Researcher: The target is holo-[acyl-carrier-protein] synthase: MVYGIGCDLCSIARMEKSLLGPHGAVFARRVFGPAEQAALGLPLAEEEGTARRTAHTVASAAADFAAKEAFLKAAGTGLREPFSLCEIEAVRLPGGAPAYRFSGRSAQWVEARRLRAHLSLSHEDGMAMAYCILETET

The starting nanobody, numbered sequentially along its chain, is: QVQLVETGGGLVQPGGSLKLSCAASGSHISGFNMGWYRQAPGKQRELVATMFALGVGFSEDSVKGRFTISRDNAKNTVYLQMNSLKPEDTAVYYCNAVDGDEDGAQYWGQGTQVTVSS

Predicted starting complex, target first:
């Protein structure tokens, strides 16, 4: 049974300003969980090819952020207790398919309701989008 | 050119609350990383809270749990809700806007005085 659905659009340009602007390291640490930071290569490196790698990282980060917002909409609560953005991770499985990973109090909320979360991602023309379906096991 | 005007400062008793406003003109604030800073007499200006262009806000550890930054794009305004005020919070509070990355223009308001005393 569908518990809820949500979608979100995230501007890649605004994600870039947040990640590369003042205090971007704090933003990255508080918004993205450890698995996301590892997969995105955060904090950003300053090596050769940085511009192209940075553009790819920003687009992926925007998609991951949209996934968090889509989940919160599907949950019907908005960003409030018990949820933290870094506890609602968007990861890539072997083969590249996106999936949610929950931790902490956010995971406890999902487990208490016996929910399964489904994720679809896309991006085009400077926007990333995510769809979340929360499904009860019953 | 972006202009920032802070309002909402004043005298308040310990434990009280104030809400500061930073009204922007000349550009949409959604294109900026916005910040609240404060400066007590004889001290360096310190970051208190940040509202990122993406619309996510964080408060610094020194005021965590007591101060909350928020944004209203329709009013082109950033807010700082200050609760459980302490004498240590006495300072001039400044709004800041930064356009983009390290080369972006910075804009500052003139500040609003917050005084916490019995």
């Amino acid at each position: 049974m569908v518990y809820g659905i949500g979608c979100d659009l995230c501007s890649i340009a605004r994600m870039e300003k947040s990640l590369l602007g003042p205090h971007g390291a704090v933003f990255a640490r508080r918004v993205f969980g450890p698995a996301e930071q590892a997969a995105l290569g955060l904090p950003l490196a300053e090596e050769e090819g940085t511009a192209r790698r940075t553009a790819h990282t920003v687009a992926s980060a925007a998609a991951d952020f949209a996934a968090k917002e889509a989940f919160l909409k599907a949950a019907g609560t908005g960003l409030r207790e018990p949820f933290s953005l870094c506890e609602i991770e968007a990861v890539r499985l072997p083969g590249g398919a996106p999936a949610y990973r929950f931790s902490g109090r956010s995971a406890q909320w999902v487990e208490a309701r016996r929910l399964r979360a489904h994720l679809s991602l896309s991006h085009e023309d400077g926007m990333a989008m995510a769809y979340c379906i929360l499904e009860t096991e019953t | 050119q972006v202009q920032l005007v802070e309002t909402g400062g004043g005298l308040v008793q310990p434990g009280g609350s104030l809400k500061l406003s930073c009204a922007a003109s000349g550009s949409h604030i959604s294109g900026f990383n916005m910040g609240w800073y404060r400066q007590a007499p004889g001290k360096q200006r310190e970051l208190v809270a940040t509202m990122f262009a993406l619309g996510v806000g964080f408060s610094e550890d020194s005021v965590k749990g007591r101060f909350t930054i928020s944004r209203d794009n329709a009013k082109n305004t950033v807010y700082l809700q200050m609760n459980s005020l302490k004498p240590e919070d006495t300072a001039v509070y400044y709004c800041n806007a930064v356009d983009g990355d390290e080369d972006g223009a910075q804009y500052w308001g003139q500040g609003t005085q917050v005084t916490v005393s019995s």

Modeller: All structures and outcomes here come from computational predictions of the interface, not from measurements.

Researcher: What does T50Q do? The binder's Thr50, in CDR2, only grazes the target's His23.

Modeller: It scores about level with the starting design and is not kept. Gln50 rests against His23, while binder Leu47 loses that contact and Phe58 leaves target Phe27. Target Arg30 trades a hydrogen bond with binder Ser59 for a salt bridge with Glu60. The gains and losses may simply cancel.

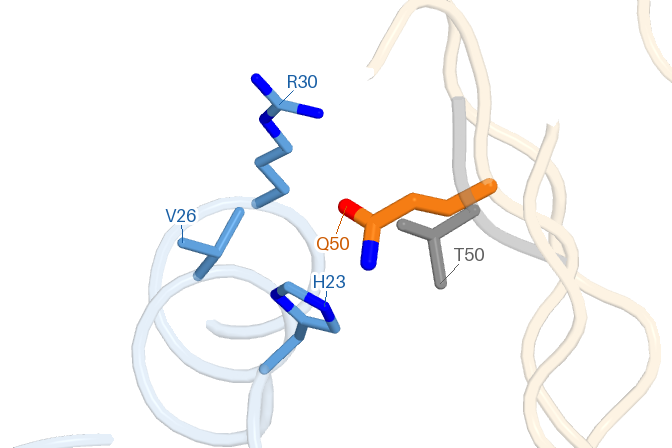
T50Q is shown with the old side chain in gray, the new one in orange, and target His23, Val26 and Arg30 in blue. The close-ups each come from a single predicted structure, whose polar contacts are dashed; the discussion ignores those that don't recur across predictions.

Researcher: T50D+L54E changes that threonine along with Leu54, which lies against target Arg14, Met15 and Phe27 and hydrogen-bonds through its backbone to Ser18.

Modeller: This candidate scores far below the starting design. It has no reliable pose, but burying a carboxylate beside methionine and phenylalanine is a plausible cost. Asp50 may contribute too.

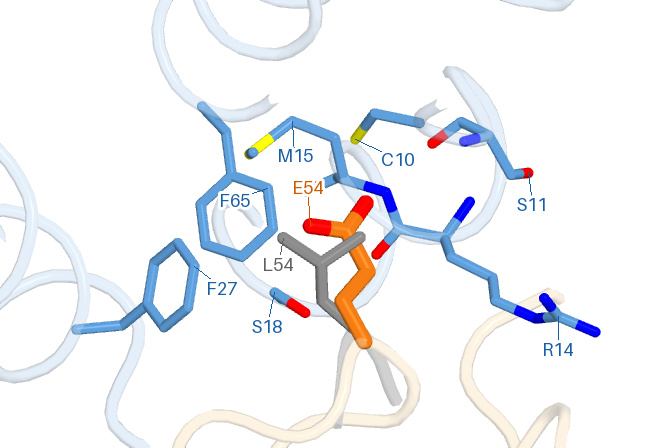
L54E is overlaid on the earlier design's pose, near target Arg14, Met15, Ser18 and Phe27.

Researcher: And N33R? In CDR1, Asn33 hydrogen-bonds to the backbone of target Lys17.

Modeller: It underperforms in silico, and the binder cannot be placed with confidence. Arginine may be too long for that bond, and it brings positive charge toward a lysine.

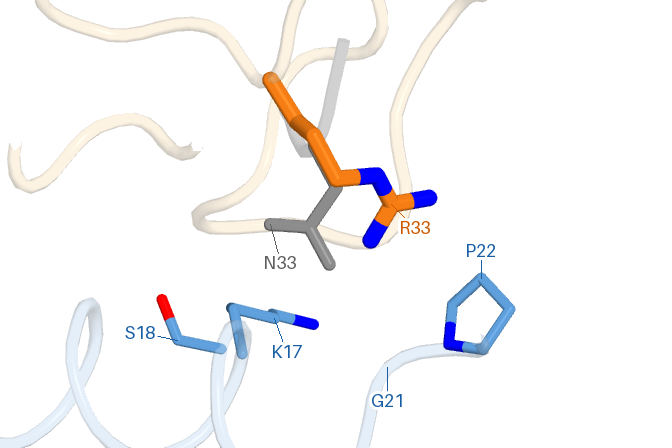
N33R appears with target Lys17, Ser18, Gly21 and Pro22.

Researcher: S30A+L54S replaces Ser30, which brushes target Arg14, and the leucine beside target Met15 and Phe27.

Modeller: The pair is predicted to be very harmful, leaving no dependable pose. Serine probably cannot fill the leucine's hydrophobic site, although neither mutation is tested alone.

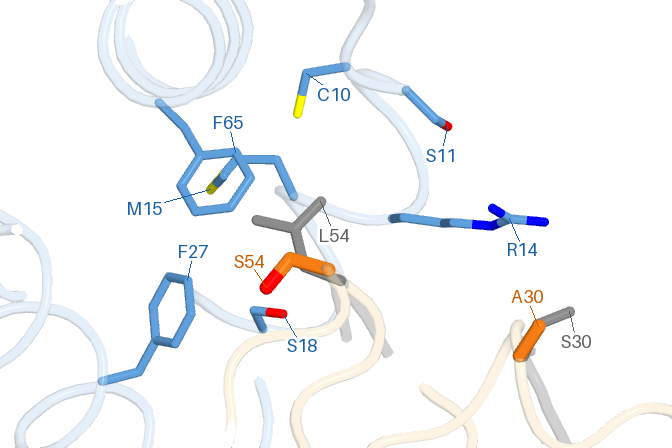
S30A+L54S is drawn with target Arg14, Met15, Phe27 and Phe65.

Researcher: What about A53I+G104N? Ala53 skims target Arg14, Lys17 and Ser18, while Gly104, in CDR3, has no consistent contact.

Modeller: It scores far above the starting design and becomes the best design so far. Ile53 packs against Arg14 and Lys17, and Asn104 hydrogen-bonds to the backbone of target Leu20. Binder Ser30 gains a backbone hydrogen bond to Arg14, while Gly31 loses its bond to Lys17 and Phe58 leaves target Phe27. Arginine and lysine have long hydrocarbon stems that likely suit isoleucine, but either mutation could drive the gain.

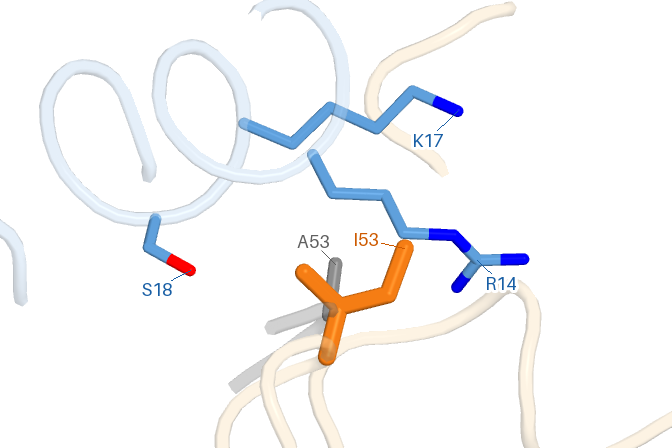
A53I is shown beside target Arg14, Lys17 and Ser18.

Researcher: With those two carried forward, how does F58Q fare? Phe58 leans on target Arg30 and Val31.

Modeller: It underperforms heavily in silico. Gln58 touches Arg30 and hydrogen-bonds to it, as does the backbone of binder Gly57, while Val56 takes over the contact with Val31. The new polar bonds apparently cannot replace the ring's broad nonpolar surface.

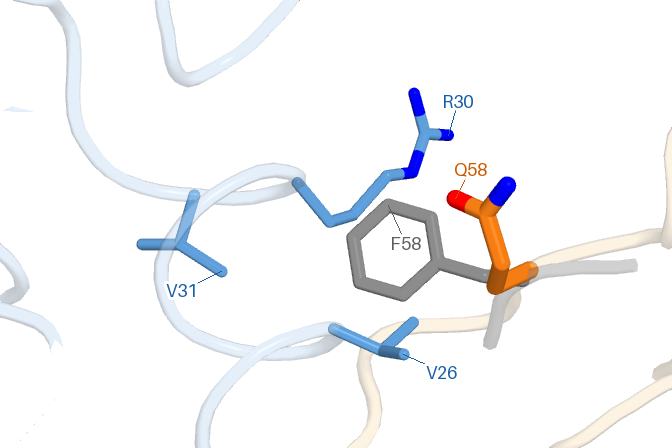
F58Q appears with target Val26, Arg30 and Val31.

Researcher: F52L+N104A changes Phe52, which sits against target Ser18, His23 and Phe27, and the asparagine bonded to target Leu20.

Modeller: That scores far below the best design so far, with no trustworthy pose. Losing the aromatic ring, the hydrogen bond or both could be responsible.

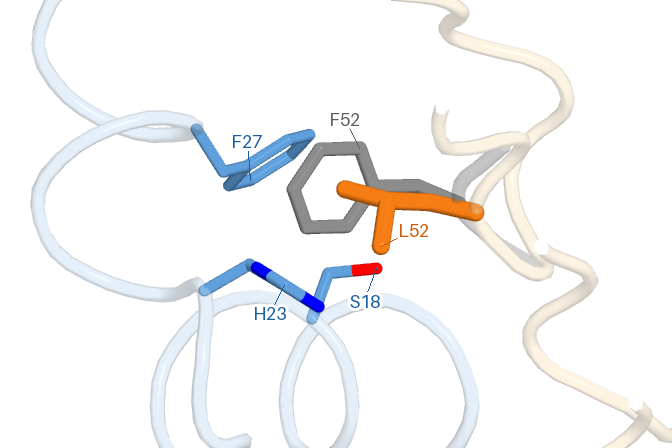
F52L is drawn beside target Ser18, His23 and Phe27.

Researcher: What happens with I53E+F58E? Ile53 contacts target Arg14 and Lys17, and Phe58 contacts target Arg30 and Val31.

Modeller: The prediction is that it does great harm, and the pose is uncertain. Glutamates might seem to complement those basic residues, but I infer that nonpolar packing matters more at one or both positions.

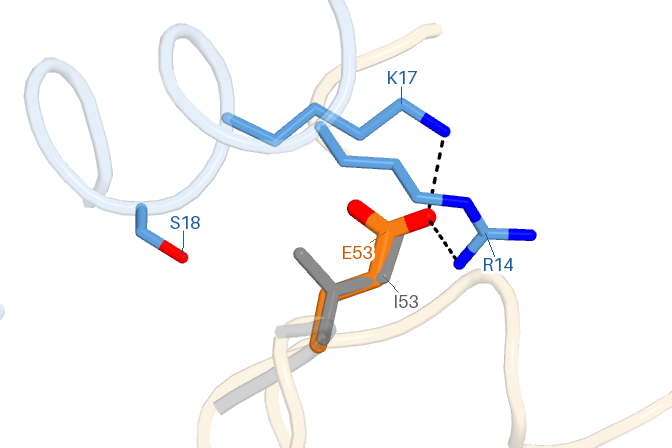
I53E is shown near target Arg14, Lys17 and Ser18.

Researcher: F52L+G100S alters the ring beside target His23 and Phe27, plus Gly100, which just reaches target Lys17.

Modeller: It underperforms by a wide margin and yields no settled pose. F52L is shared with an earlier low-scoring pair, which casts suspicion on it without clearing Ser100.

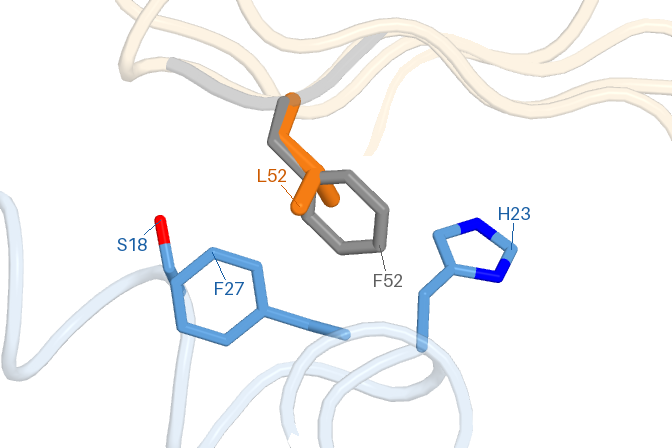
F52L appears among target Ser18, His23 and Phe27.

Researcher: And F58I+N104Q? Phe58 covers target Arg30 and Val31, and Asn104 bonds to the target backbone at Leu20.

Modeller: This scores below the best design so far. Ile58 meets target Val26, Phe27 and Arg30, but Gln104 only grazes target Leu20 and Pro22, and binder Lys64 comes close to Arg30. The missing hydrogen bond and the neighboring positive charges may outweigh the new packing.

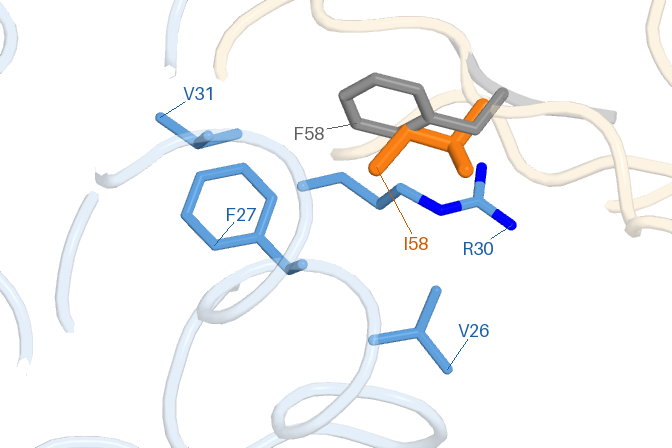
F58I is drawn with target Val26, Phe27, Arg30 and Val31.

Researcher: I53P+L54P replaces Ile53, against target Arg14 and Lys17, and Leu54, now against target Arg14, Met15, Phe27 and Phe65.

Modeller: It is predicted to be strongly harmful. Both prolines touch Arg14 and target Ser18, and Pro54 keeps Met15 and Phe65, but position 53 loses Lys17 and position 54 loses Phe27. Proline's short reach and constrained backbone probably fit this loop poorly.

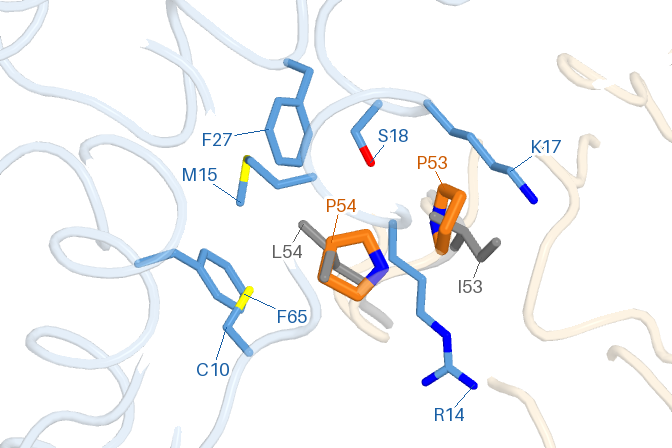
I53P+L54P is shown with target Arg14, Met15, Lys17, Phe27 and Phe65.

Researcher: How about S59Y+N104L? The Ser59 backbone hydrogen-bonds to target Arg30, and Asn104 to target Leu20.

Modeller: The candidate scores far lower, and its placement is unresolved. Leucine's side chain cannot hydrogen-bond, and tyrosine may crowd its neighbors, but these effects cannot be separated.

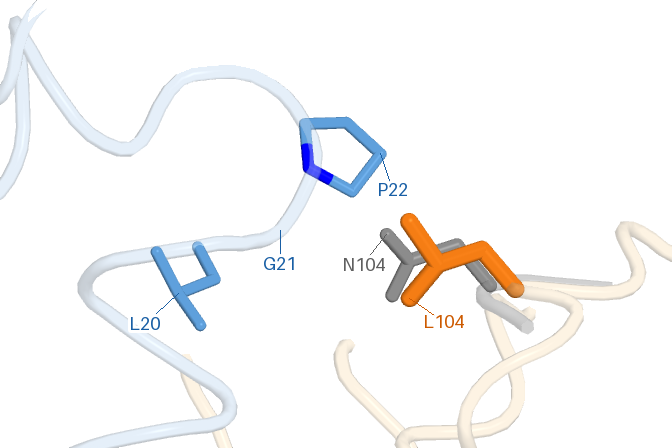
N104L appears beside target Leu20, Gly21 and Pro22.

Researcher: What does F52L do alone, where Phe52 meets target Ser18, His23 and Phe27?

Modeller: By itself it scores far below the best design so far, with no reliable pose. That could account for both earlier pairs containing it. Hydrophobicity alone seems insufficient here, perhaps because His23 and Phe27 favor a flat aromatic partner.

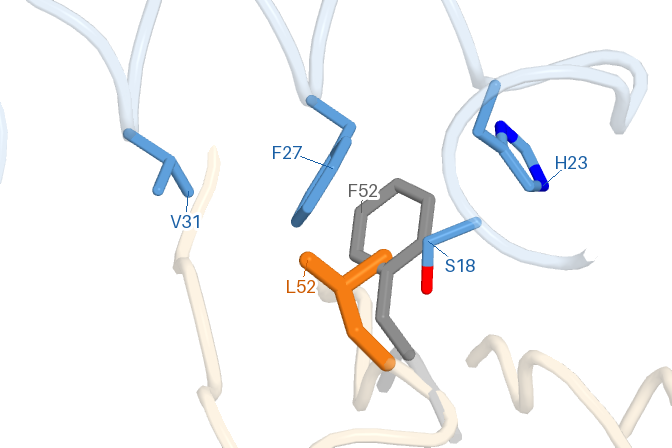
F52L is drawn with target Ser18, His23, Phe27 and Val31.

Researcher: F52V+I53W changes that same phenylalanine and the isoleucine lying along target Arg14 and Lys17.

Modeller: In silico it underperforms severely, and no clear pose emerges. Removing the ring at 52 may be enough to explain this, so it says little about Trp53.

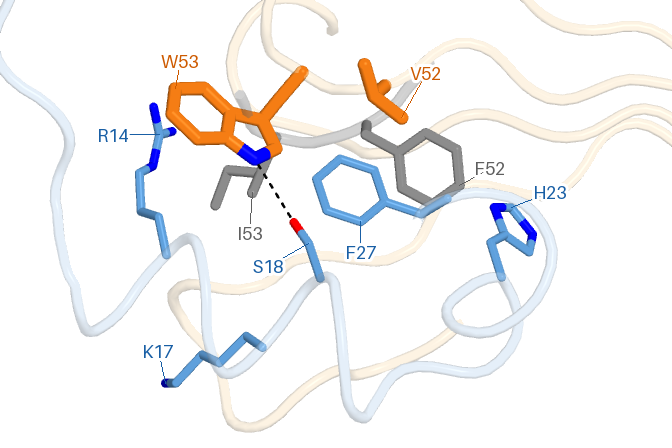
F52V+I53W is shown near target Arg14, Lys17, His23 and Phe27.

Researcher: And V98I? In CDR3, Val98 rests on target Pro22.

Modeller: It is predicted to be helpful, and joins A53I+G104N in the best design so far. Ile98 still rests on Pro22, so no new partner explains the gain. The extra carbon may make the fit snugger.

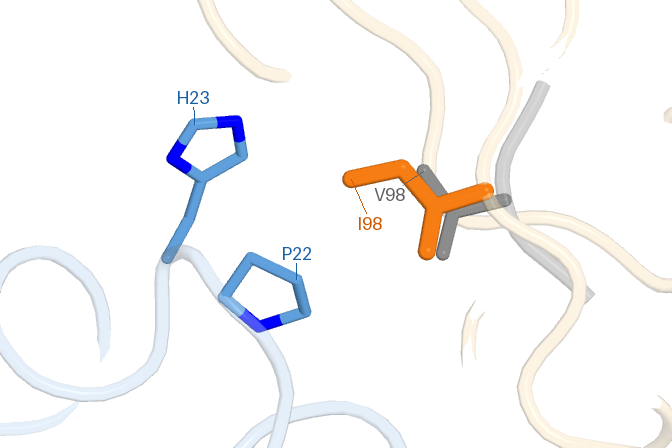
V98I appears beside target Pro22 and His23.

Researcher: S30W+G100W replaces Ser30, whose backbone bonds to target Arg14, and Gly100, in faint contact with target Lys17.

Modeller: It scores far below the best design so far. Trp30 keeps the backbone bond, and Trp100 spreads over target Lys17, Leu20 and Gly21. However, binder Asn33 switches its hydrogen bond from Lys17 to target Pro22, and binder Val56 leaves target Phe27. The bulky rings may shift the binder despite adding local contact.

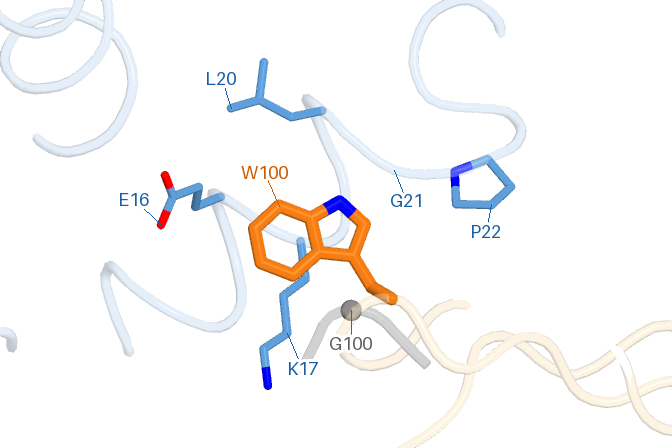
G100W is drawn with target Lys17, Leu20, Gly21 and Pro22.

Researcher: What about N33E+G100L? Asn33 bonds to the backbone of target Lys17, the residue Gly100 brushes.

Modeller: This outperforms the best design so far in silico, and both mutations are kept. Glu33 hydrogen-bonds to target His23, while Leu100 packs against Lys17 and target Pro22. Binder Asp61 regains a salt bridge with target Arg30, though binder Tyr37 loses its bond to His23 and Phe52 leaves target Ser18. An acid may suit this basic neighborhood better than Arg33 does, and leucine may fill a gap, but neither effect is isolated.

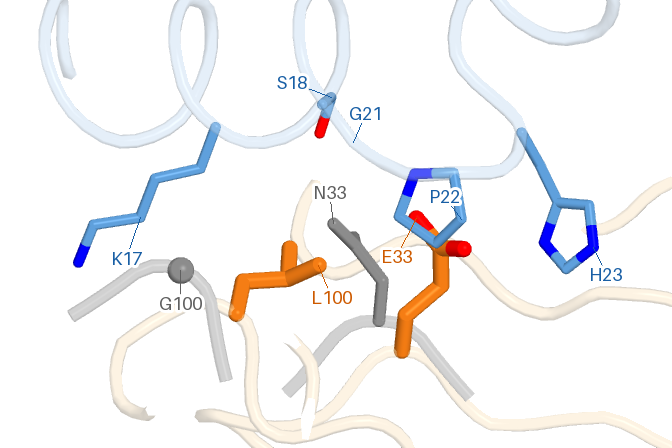
N33E+G100L is shown with target Lys17, Pro22 and His23.

Researcher: F58M+L100Y changes Phe58, on target Arg30 and Val31, and Leu100, on target Lys17 and Pro22.

Modeller: The pair is predicted to be harmful and is dropped. Met58 keeps Arg30 but swaps Val31 for target Phe27, while Tyr100 adds target Gly21 to the leucine's contacts. The cost could lie in losing the ring at 58 or adding bulk at 100.

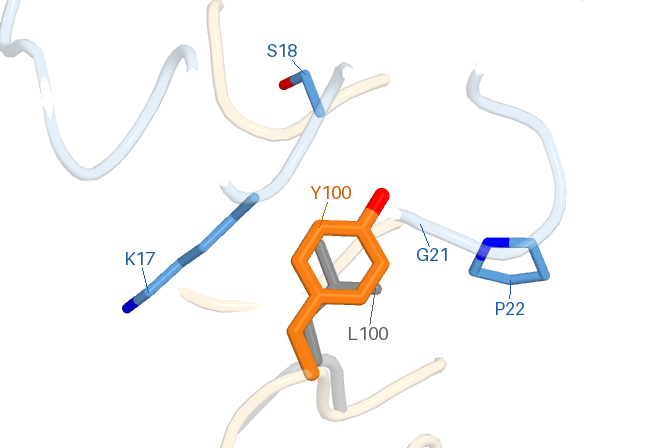
L100Y appears with target Lys17, Ser18, Gly21 and Pro22.

Researcher: Which design comes out best overall?

Modeller: The one carrying N33E+A53I+V98I+G100L+G104N, which scores far above the start and has a confidently predicted interface. Its sequence is: QVQLVETGGGLVQPGGSLKLSCAASGSHISGFEMGWYRQAPGKQRELVATMFILGVGFSEDSVKGRFTISRDNAKNTVYLQMNSLKPEDTAVYYCNAIDLDEDNAQYWGQGTQVTVSS

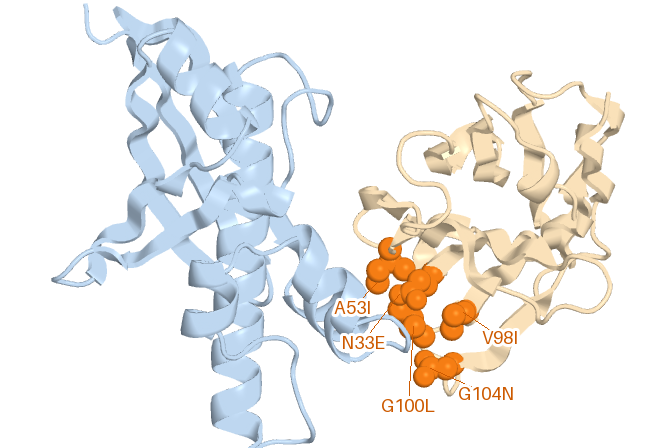
The whole final complex shows the target in pale blue and the binder in pale orange, with side chains that differ from the start as orange spheres.

Researcher: What does this target want from a binder?

Modeller: The predictions favor a hydrophobic CDR2. Binder Phe52 supplies an aromatic ring against target His23 and Phe27, and Phe58 another against target Arg30 and Val31. Single mutations support both. Binder Leu54 and Val56 cover the nonpolar patch around target Phe27 and Phe65, while Ile53 lies along target Arg14 and Lys17.

In CDR3, they favor medium-sized aliphatic side chains, Ile98 and Leu100, around target Pro22, which Asn104 also contacts in the final model. Acids sit at binder positions 33, 61 and 101, facing target His23, Arg30 and Lys17 respectively. Of the retained mutations, only V98I is assessed alone.

The predictions argue against removing the rings at 52 and 58 or placing arginine at 33. With less certainty, because the mutations come in pairs, they also disfavor polar residues at 54, glutamate at 53, prolines at 53 and 54, and large aromatics at 100. Above all, they favor preserving the nonpolar packing of CDR2, even when a replacement offers a new hydrogen bond.